The target is a response regulator receiver domain-containing protein from Bacteroidota, possibly one domain of it: MIPKKNETAEKKILMIVDDDKDDRFFFRSAIRKYNPSFECIEAENGDDALKQLRKSEQLPDFIFLDLNMPKMDGRECLEELKKDNTLKNIPVIIYSTSEYKLDKEVTKDLGADYFLTKLSDIYPLPEELIKAMNEVAEKP

The starting design is an 85-residue minibinder: SEEEEIRRLLEELERHFREFVELFPDTDDEDPNEIFDAFFNRFMTKEARRKLSEENRKRLEELEKKLKKKLVKEYRKLVEERKKQ

The predicted pose of the binder on its target:
């Protein structure tokens, strides 16, 4: 279970891969509200994310991955993550405005662990992000 | 009308901004101009702005600047009050 603020809990490292700085802002704000001890790592596209992950001594516990990004989009990034023996076990949650069923099917086939559609209302965002992570963590 | 729709969206933006800054104090170290811009872009998308008449786009820019100045000032005051605790 993902620990709340005021719980004796292991620090979590979360990565958001999204070219939209506003979406990254709302993401880190939501995580900080839930548990300010959690660390948020930000990447602007798939290529940036992979470069950071390959240099990092400490890998994130979850990757939240947008689909539509310049240079390397989310589908390409997901493929690269799952090819890499060091990175493939990191849970990947697609976090996108897309409501298309095909996007959900394709990303699931590529190895995504969950699909979370971005909502216009930011108030439920802390709870939605945590729910997505709990869903992934409870999988056998 | 377009003008009534703009007023409605800006009123919703104002309400959501105030609720956000009240409920998310862990963002007090963020630049309030950037917080406002994130909300403005969320409520007044680029697509929606392109559909406006030129007159109403200019009106929106004027209203945006006034609202931003107002809300950023309110936010900074709130942060100052929180630091006194």

The site has a nonpolar middle, formed by target Phe25, Phe26 and Ile122, bordered by Asp22, Asp23, Ser29, Arg32, Lys33 and the loop carrying Ser120, Asp121 and Tyr123. The binder meets it with two helices and the loop between them. Every structure and binding outcome here is a computational prediction rather than a measurement. Each step is made on the best design so far and compared with it, and all swaps are in the binder.

## Step 1: Positions 26 and 35

What does Asp26→Lys + Ile35→Tyr do?

Result: Predicted binding is weaker. Binder Asp26 rests against target Arg32, whereas lysine finds no lasting partner, perhaps because like charges repel. Tyrosine keeps isoleucine's contact with target Phe25. Either swap could be responsible, and neither is kept.

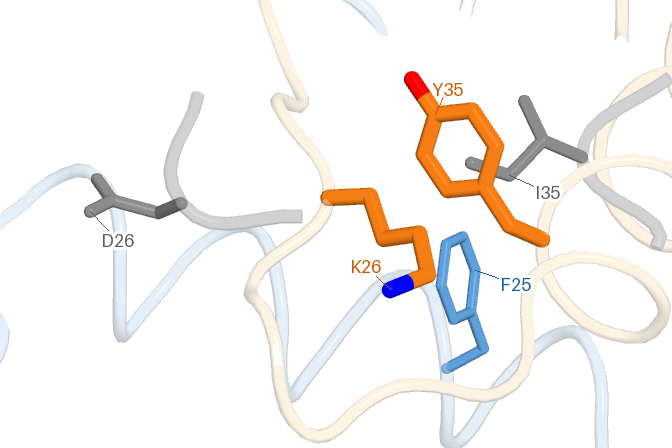
Asp26→Lys + Ile35→Tyr with target Phe25, the old binder laid onto the new pose, with old side chains gray, new ones orange and target residues blue. Here and below, any dashes link polar atoms that lie close in one sampled model; a bond that most other predictions lack is treated as absent in the text.

## Step 2: Positions 43 and 44

Does Phe43→Tyr + Met44→Val matter, when neither original residue steadily touches the target?

Result: The design is predicted to bind more tightly, and both swaps carry forward. Binder Tyr43, ending helix 2, hydrogen-bonds to the backbone of target Ser120, while valine stays out of contact. The added hydroxyl is a plausible cause, though the pair does not isolate it.

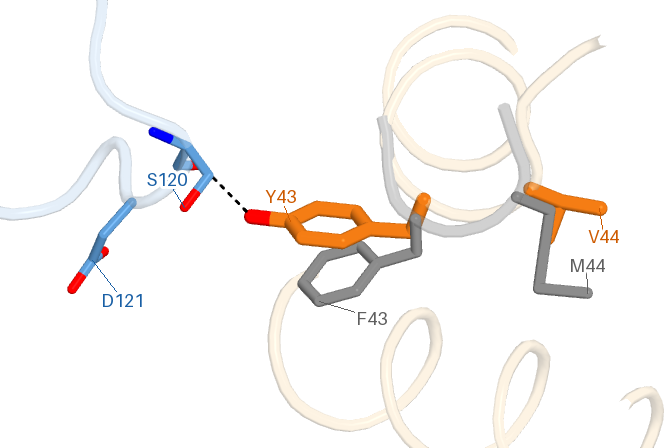
Phe43→Tyr + Met44→Val with target Ser120 and Asp121.

## Step 3: Position 38

How does helix 2 take Ala38→Pro?

Result: By the model, this variant is less likely to bind, so alanine stays. Proline touches the same target residues, Asp22, Phe25 and Phe26, but binder Asp29 loses its salt bridge to target Arg32. Lacking a backbone NH, proline may strain the helix.

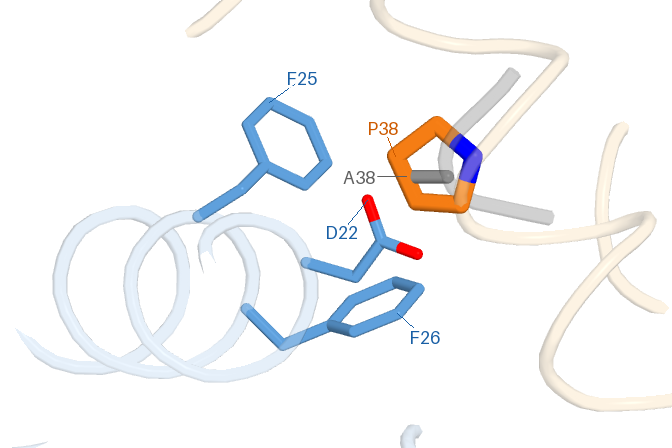
Ala38→Pro with target Asp22, Phe25 and Phe26.

## Step 4: Position 24

What follows from Phe24→Ile in the connecting loop?

Result: Predicted binding is far weaker, and the swap is dropped. Binder Phe24 lies against target Ser29, Lys33 and Pro126; with isoleucine, the binder cannot be placed reliably. A shorter, branched side chain probably cannot span that patch.

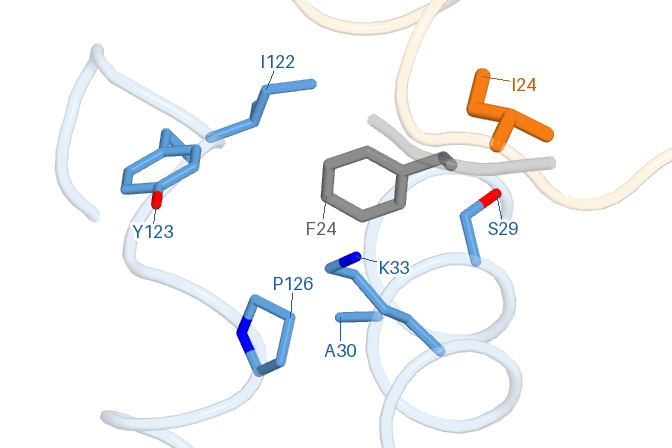
Phe24→Ile laid onto the earlier pose, with target Ser29, Lys33 and Pro126.

## Step 5: Positions 23 and 38

Suppose one side chain shrinks and another grows, as in Leu23→Ser + Ala38→Trp?

Result: The model rates this variant far less likely to bind, and it is set aside. Beforehand, binder Leu23 hydrogen-bonds through its backbone to target Lys33, and binder Ala38 sits against target Asp22, Phe25 and Phe26. Afterward, no dependable arrangement emerges. Crowding by tryptophan is plausible, but serine may contribute.

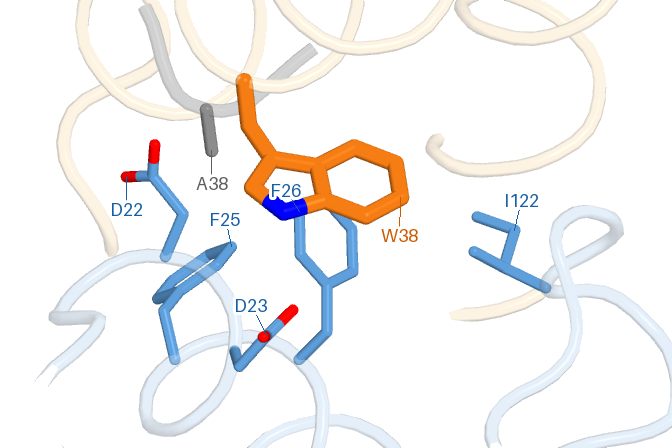
Ala38→Trp with target Asp22, Phe25 and Phe26.

## Step 6: Positions 27 and 29

How does the loop respond to Thr27→Tyr + Asp29→Gln?

Result: The variant is predicted to bind more weakly and is not kept. Tyrosine loses threonine's contact with target Ser29. Neutral glutamine only grazes target Arg32, where aspartate makes a salt bridge. Either loss could matter.

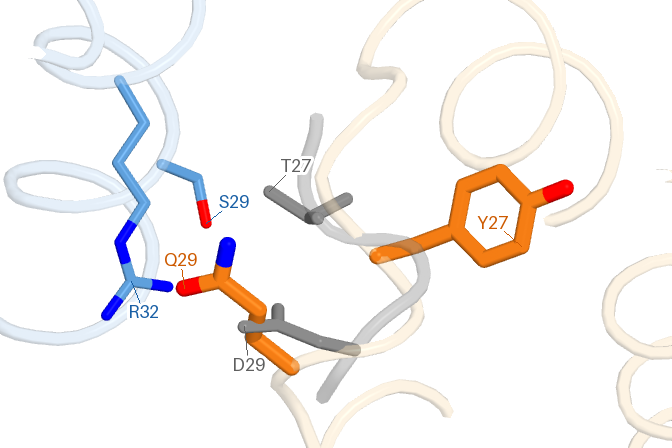
Thr27→Tyr + Asp29→Gln with target Ser29 and Arg32.

## Step 7: Position 39

What happens when Phe39→Val removes a ring from the middle of the interface?

Result: Predicted binding is stronger, making this the best design so far. Valine still touches target Phe26 but no longer Ile122. Meanwhile, binder Phe20 reaches target Phe26, and binder Tyr43 gains a hydrogen bond to target Asp121 and contact with Ile122. The smaller residue seems to let its neighbors settle closer.

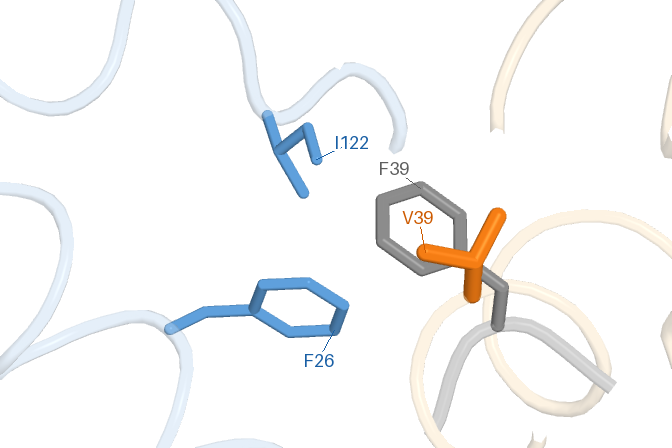
Phe39→Val with target Phe26 and Ile122.

## Step 8: Position 35

And Ile35→Phe, which sets a ring opposite target Phe25?

Result: The design is predicted to bind far more weakly, so isoleucine remains. Both side chains touch target Phe25, but binder Phe20 now leaves target Ser29, and binder Pro25 meets target Arg32 and Lys33. The extra bulk may shift how the binder sits, which would also fit tyrosine in step 1.

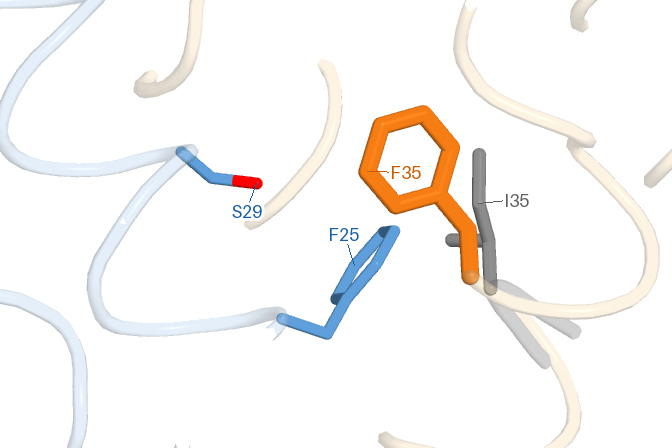
Ile35→Phe with target Phe25 and Ser29.

## Step 9: Position 20

In helix 1, what comes of Phe20→Leu?

Result: Binding is far less likely, by the model, and phenylalanine stays. Leucine retains contact with target Phe25, Phe26 and Ile122 but misses Ser29. Binder Asp29 also loses its salt bridge to target Arg32. Covering this surface may take a broad, flat ring.

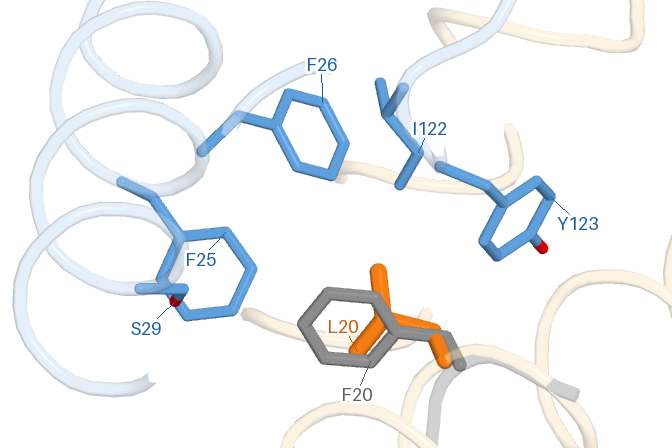
Phe20→Leu with target Phe25, Phe26, Ser29 and Ile122.

## Step 10: Position 16

What does a positive charge do in His16→Lys?

Result: Predicted binding is about the same, and histidine is retained. Its hydrogen bonds to target Tyr123 give way to a salt bridge between lysine and target Asp121. One polar interaction appears to offset the other.

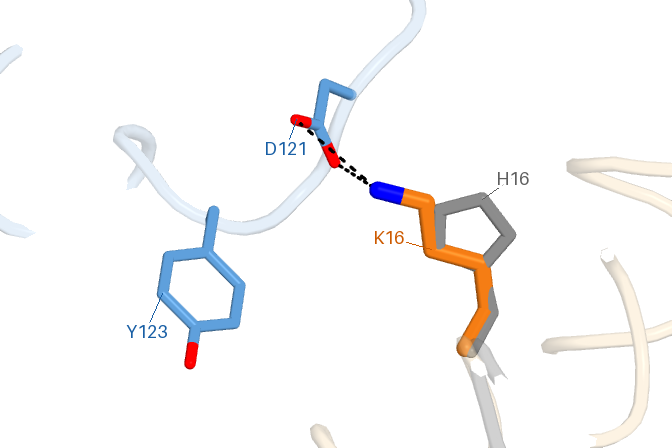
His16→Lys with target Asp121 and Tyr123.

## Step 11: Positions 27 and 42

How does Thr27→Ile + Arg42→Glu fare?

Result: The pair weakens predicted binding and is dropped. Isoleucine, like threonine, touches target Ser29. Glutamate still lies against target Phe26 and Ile122, but lacks arginine's salt bridge to target Asp23 and its hydrogen bonds to the target backbone at Leu119 and Ser120. Reversing the charge near an aspartate is the likelier cause, though it is not tested alone.

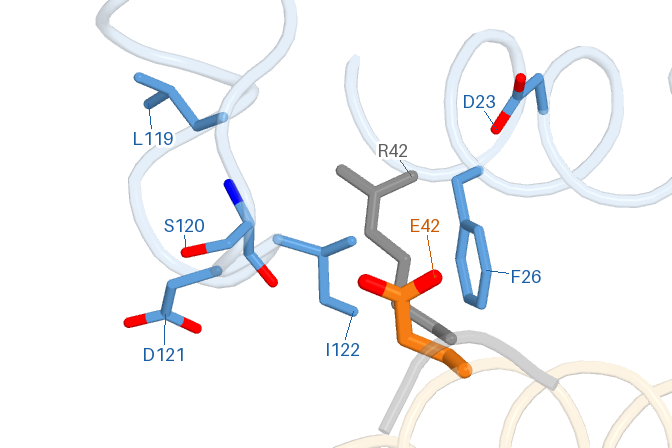
Arg42→Glu with target Asp23, Phe26, Leu119, Ser120 and Ile122.

## Step 12: Position 43

Tyr43→Ser offers a hydroxyl on a shorter side chain. What do you expect?

Result: This variant is predicted to bind far more weakly, so tyrosine stays. Binder Tyr43 leans on target Asp121 and Ile122, hydrogen-bonding to the former and to the latter's backbone. Serine holds no contact, suggesting that the ring supplies both reach and packing surface.

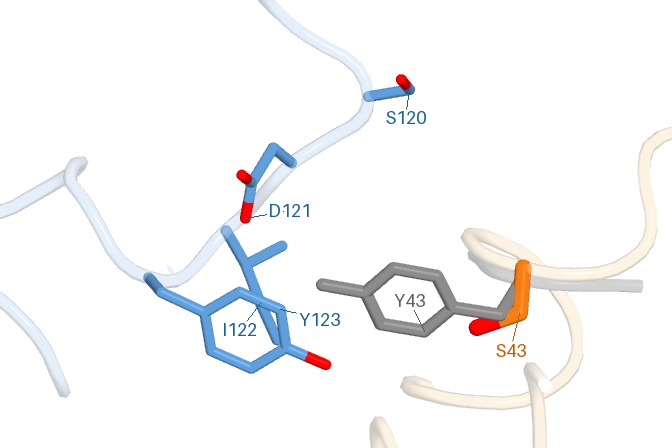
Tyr43→Ser with target Ser120, Asp121, Ile122 and Tyr123.

## Step 13: Position 40

What about Phe40→Lys, at a helix 2 position with no stable target contact?

Result: By the model, the design is more likely to bind, and it becomes the best design so far. Lysine has no regular target partner either. Binder His16 gains packing against target Tyr123, while binder Arg42 loses its hydrogen bond to the backbone of target Leu119. These small shifts do not explain the gain.

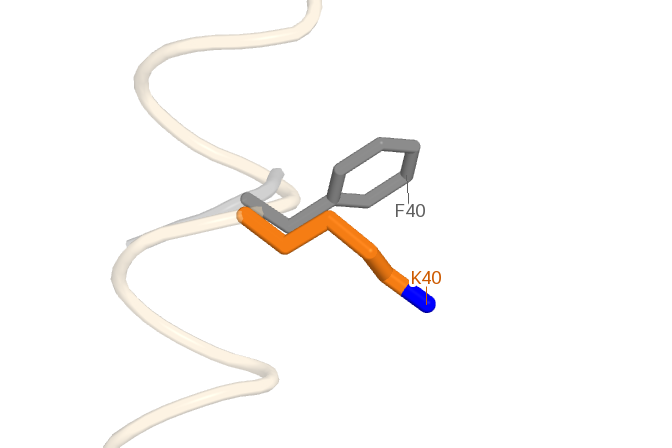
Phe40→Lys, with no target residue close enough to draw.

## Step 14: Positions 20 and 39

Both positions remain nonpolar in Phe20→Met + Val39→Leu. What happens?

Result: Predicted binding is much weaker, and neither swap is kept. Methionine touches target Phe25 and Phe26 but gives up Ser29 and Ile122, while leucine, like valine, meets target Phe26. Binder Asp29 and Glu30 lose their salt bridges to target Arg32. Step 9 points toward the missing ring, although leucine may add crowding.

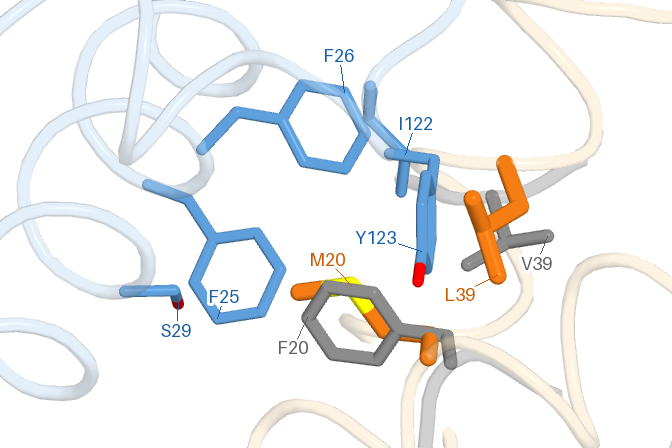
Phe20→Met + Val39→Leu with target Phe25, Phe26, Ser29 and Ile122.

## Step 15: Positions 20 and 35

What if Phe20→Val + Ile35→Trp moves aromatic bulk from helix 1 to helix 2?

Result: The model finds binding far less likely, so the pair is discarded. Valine keeps only the contact with target Ile122, while tryptophan extends from target Phe25 onto Phe26 and Ser29. Covering the same residues from another position apparently does not reproduce the fit.

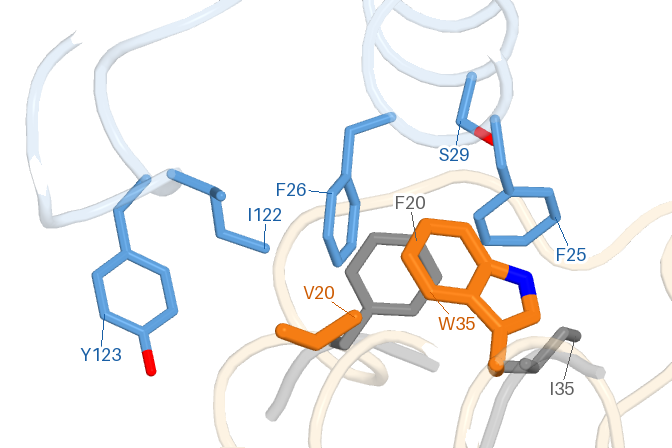
Phe20→Val + Ile35→Trp with target Phe25, Phe26, Ser29 and Ile122.

## Step 16: Positions 30 and 38

Where does Glu30→Gln + Ala38→His lead?

Result: The variant is predicted to bind more weakly and is set aside. Glutamine loses glutamate's salt bridges to target Arg28 and Arg32 and merely brushes target Phe25. Histidine reaches target Lys21 and hydrogen-bonds to target Asp22, but binder Tyr43 loses its hydrogen bonds. Lost charge, added bulk or both may be responsible.

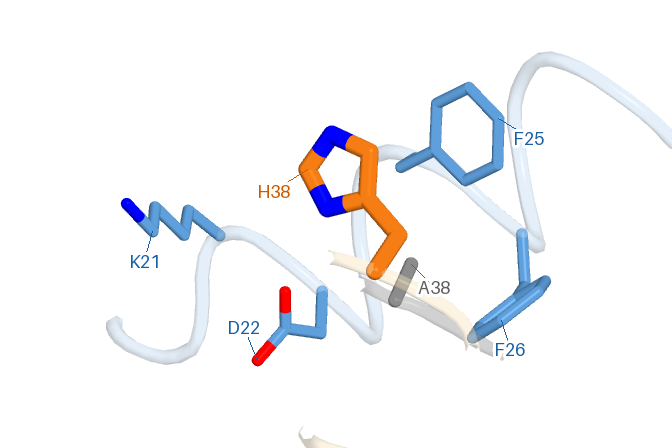
Ala38→His with target Lys21, Asp22, Phe25 and Phe26.

## Step 17: Position 26

Asp26→Asn keeps the shape and removes the charge. What is the effect?

Result: Predicted binding is essentially unchanged, and aspartate remains. Either residue rests against target Arg32, so a negative charge seems unnecessary here.

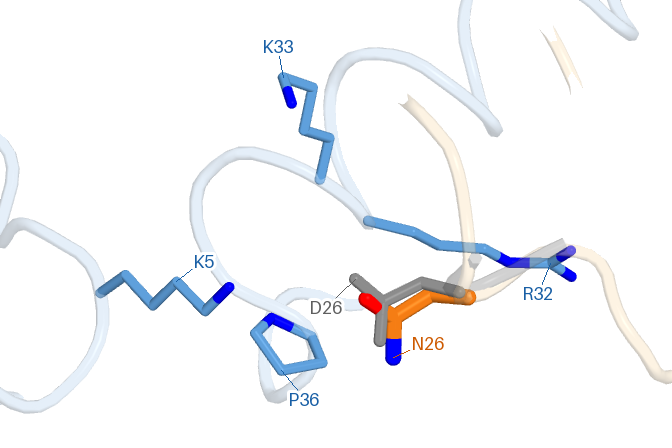
Asp26→Asn with target Lys5, Arg32, Lys33 and Pro36.

## Step 18: Position 24

How does a larger ring fare in Phe24→Trp?

Result: Binding is less likely, by the model, so phenylalanine stays. Tryptophan keeps the contacts with target Ser29, Lys33 and Pro126 and adds Ala30. However, binder Phe20 leaves target Ser29, and binder His16 loses packing against target Tyr123. The larger ring may displace its neighbors.

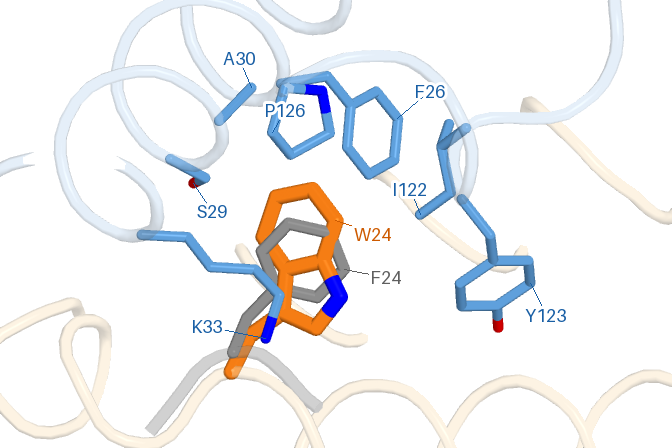
Phe24→Trp with target Ser29, Ala30, Lys33 and Pro126.

## Step 19: Position 20

With binder Lys40 now in place, what does Phe20→Leu do?

Result: Predicted binding is again far weaker, and the swap is dropped. Leucine touches target Phe25, Phe26 and Ile122 but loses Ser29. Binder Thr27, Asp29 and Val39 also lose interactions, suggesting that the ring helps seat the surrounding interface.

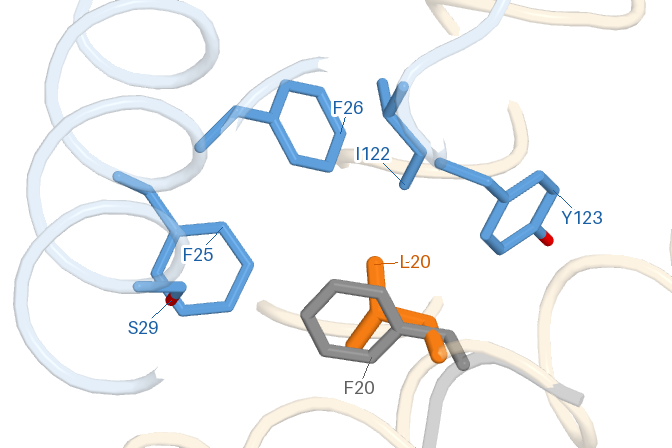
Phe20→Leu with target Phe25, Phe26, Ser29 and Ile122.

## What this target wants

The best design overall carries Phe39→Val + Phe40→Lys + Phe43→Tyr + Met44→Val and is predicted to bind far more tightly than the start: SEEEEIRRLLEELERHFREFVELFPDTDDEDPNEIFDAVKNRYVTKEARRKLSEENRKRLEELEKKLKKKLVKEYRKLVEERKKQ

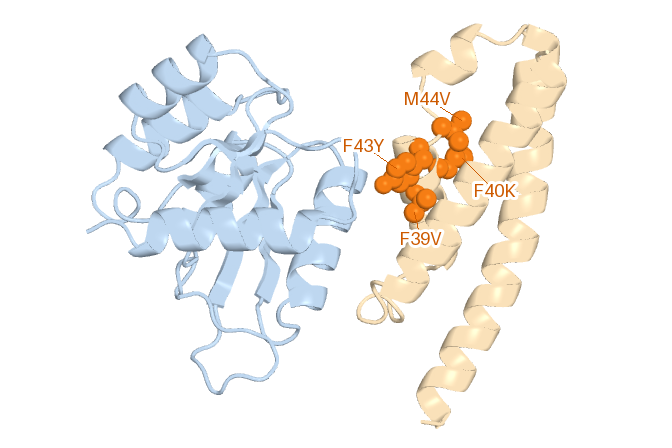
The whole final complex, target pale blue and binder pale orange, with side chains that differ from the start as orange spheres.

The predictions favor three aromatic anchors on the binder. Phe20 covers target Phe25, Phe26, Ser29 and Ile122. Binder Phe24 spans target Ser29, Lys33 and Pro126, where both a smaller and a larger replacement fare worse. Binder Tyr43 carries a hydroxyl out to target Asp121 and the backbone of Ile122.

Facing the target's two phenylalanines, the predictions favor modest nonpolar side chains: binder Ile35, Ala38 and Val39. At the rim, they favor complementary charges, with binder Arg42 opposite target Asp23 and binder Asp29 and Glu30 facing the target's arginines, although that evidence comes from paired swaps. Binder positions 16 and 26 each tolerate another polar residue, and position 40 prefers lysine to phenylalanine for reasons the contacts leave open.

By the model, a binder should avoid shrinking the anchors, placing rings at positions 35 or 39, or putting proline at 38. Bulk at 38 and the loss of rim salt bridges are probably also best avoided.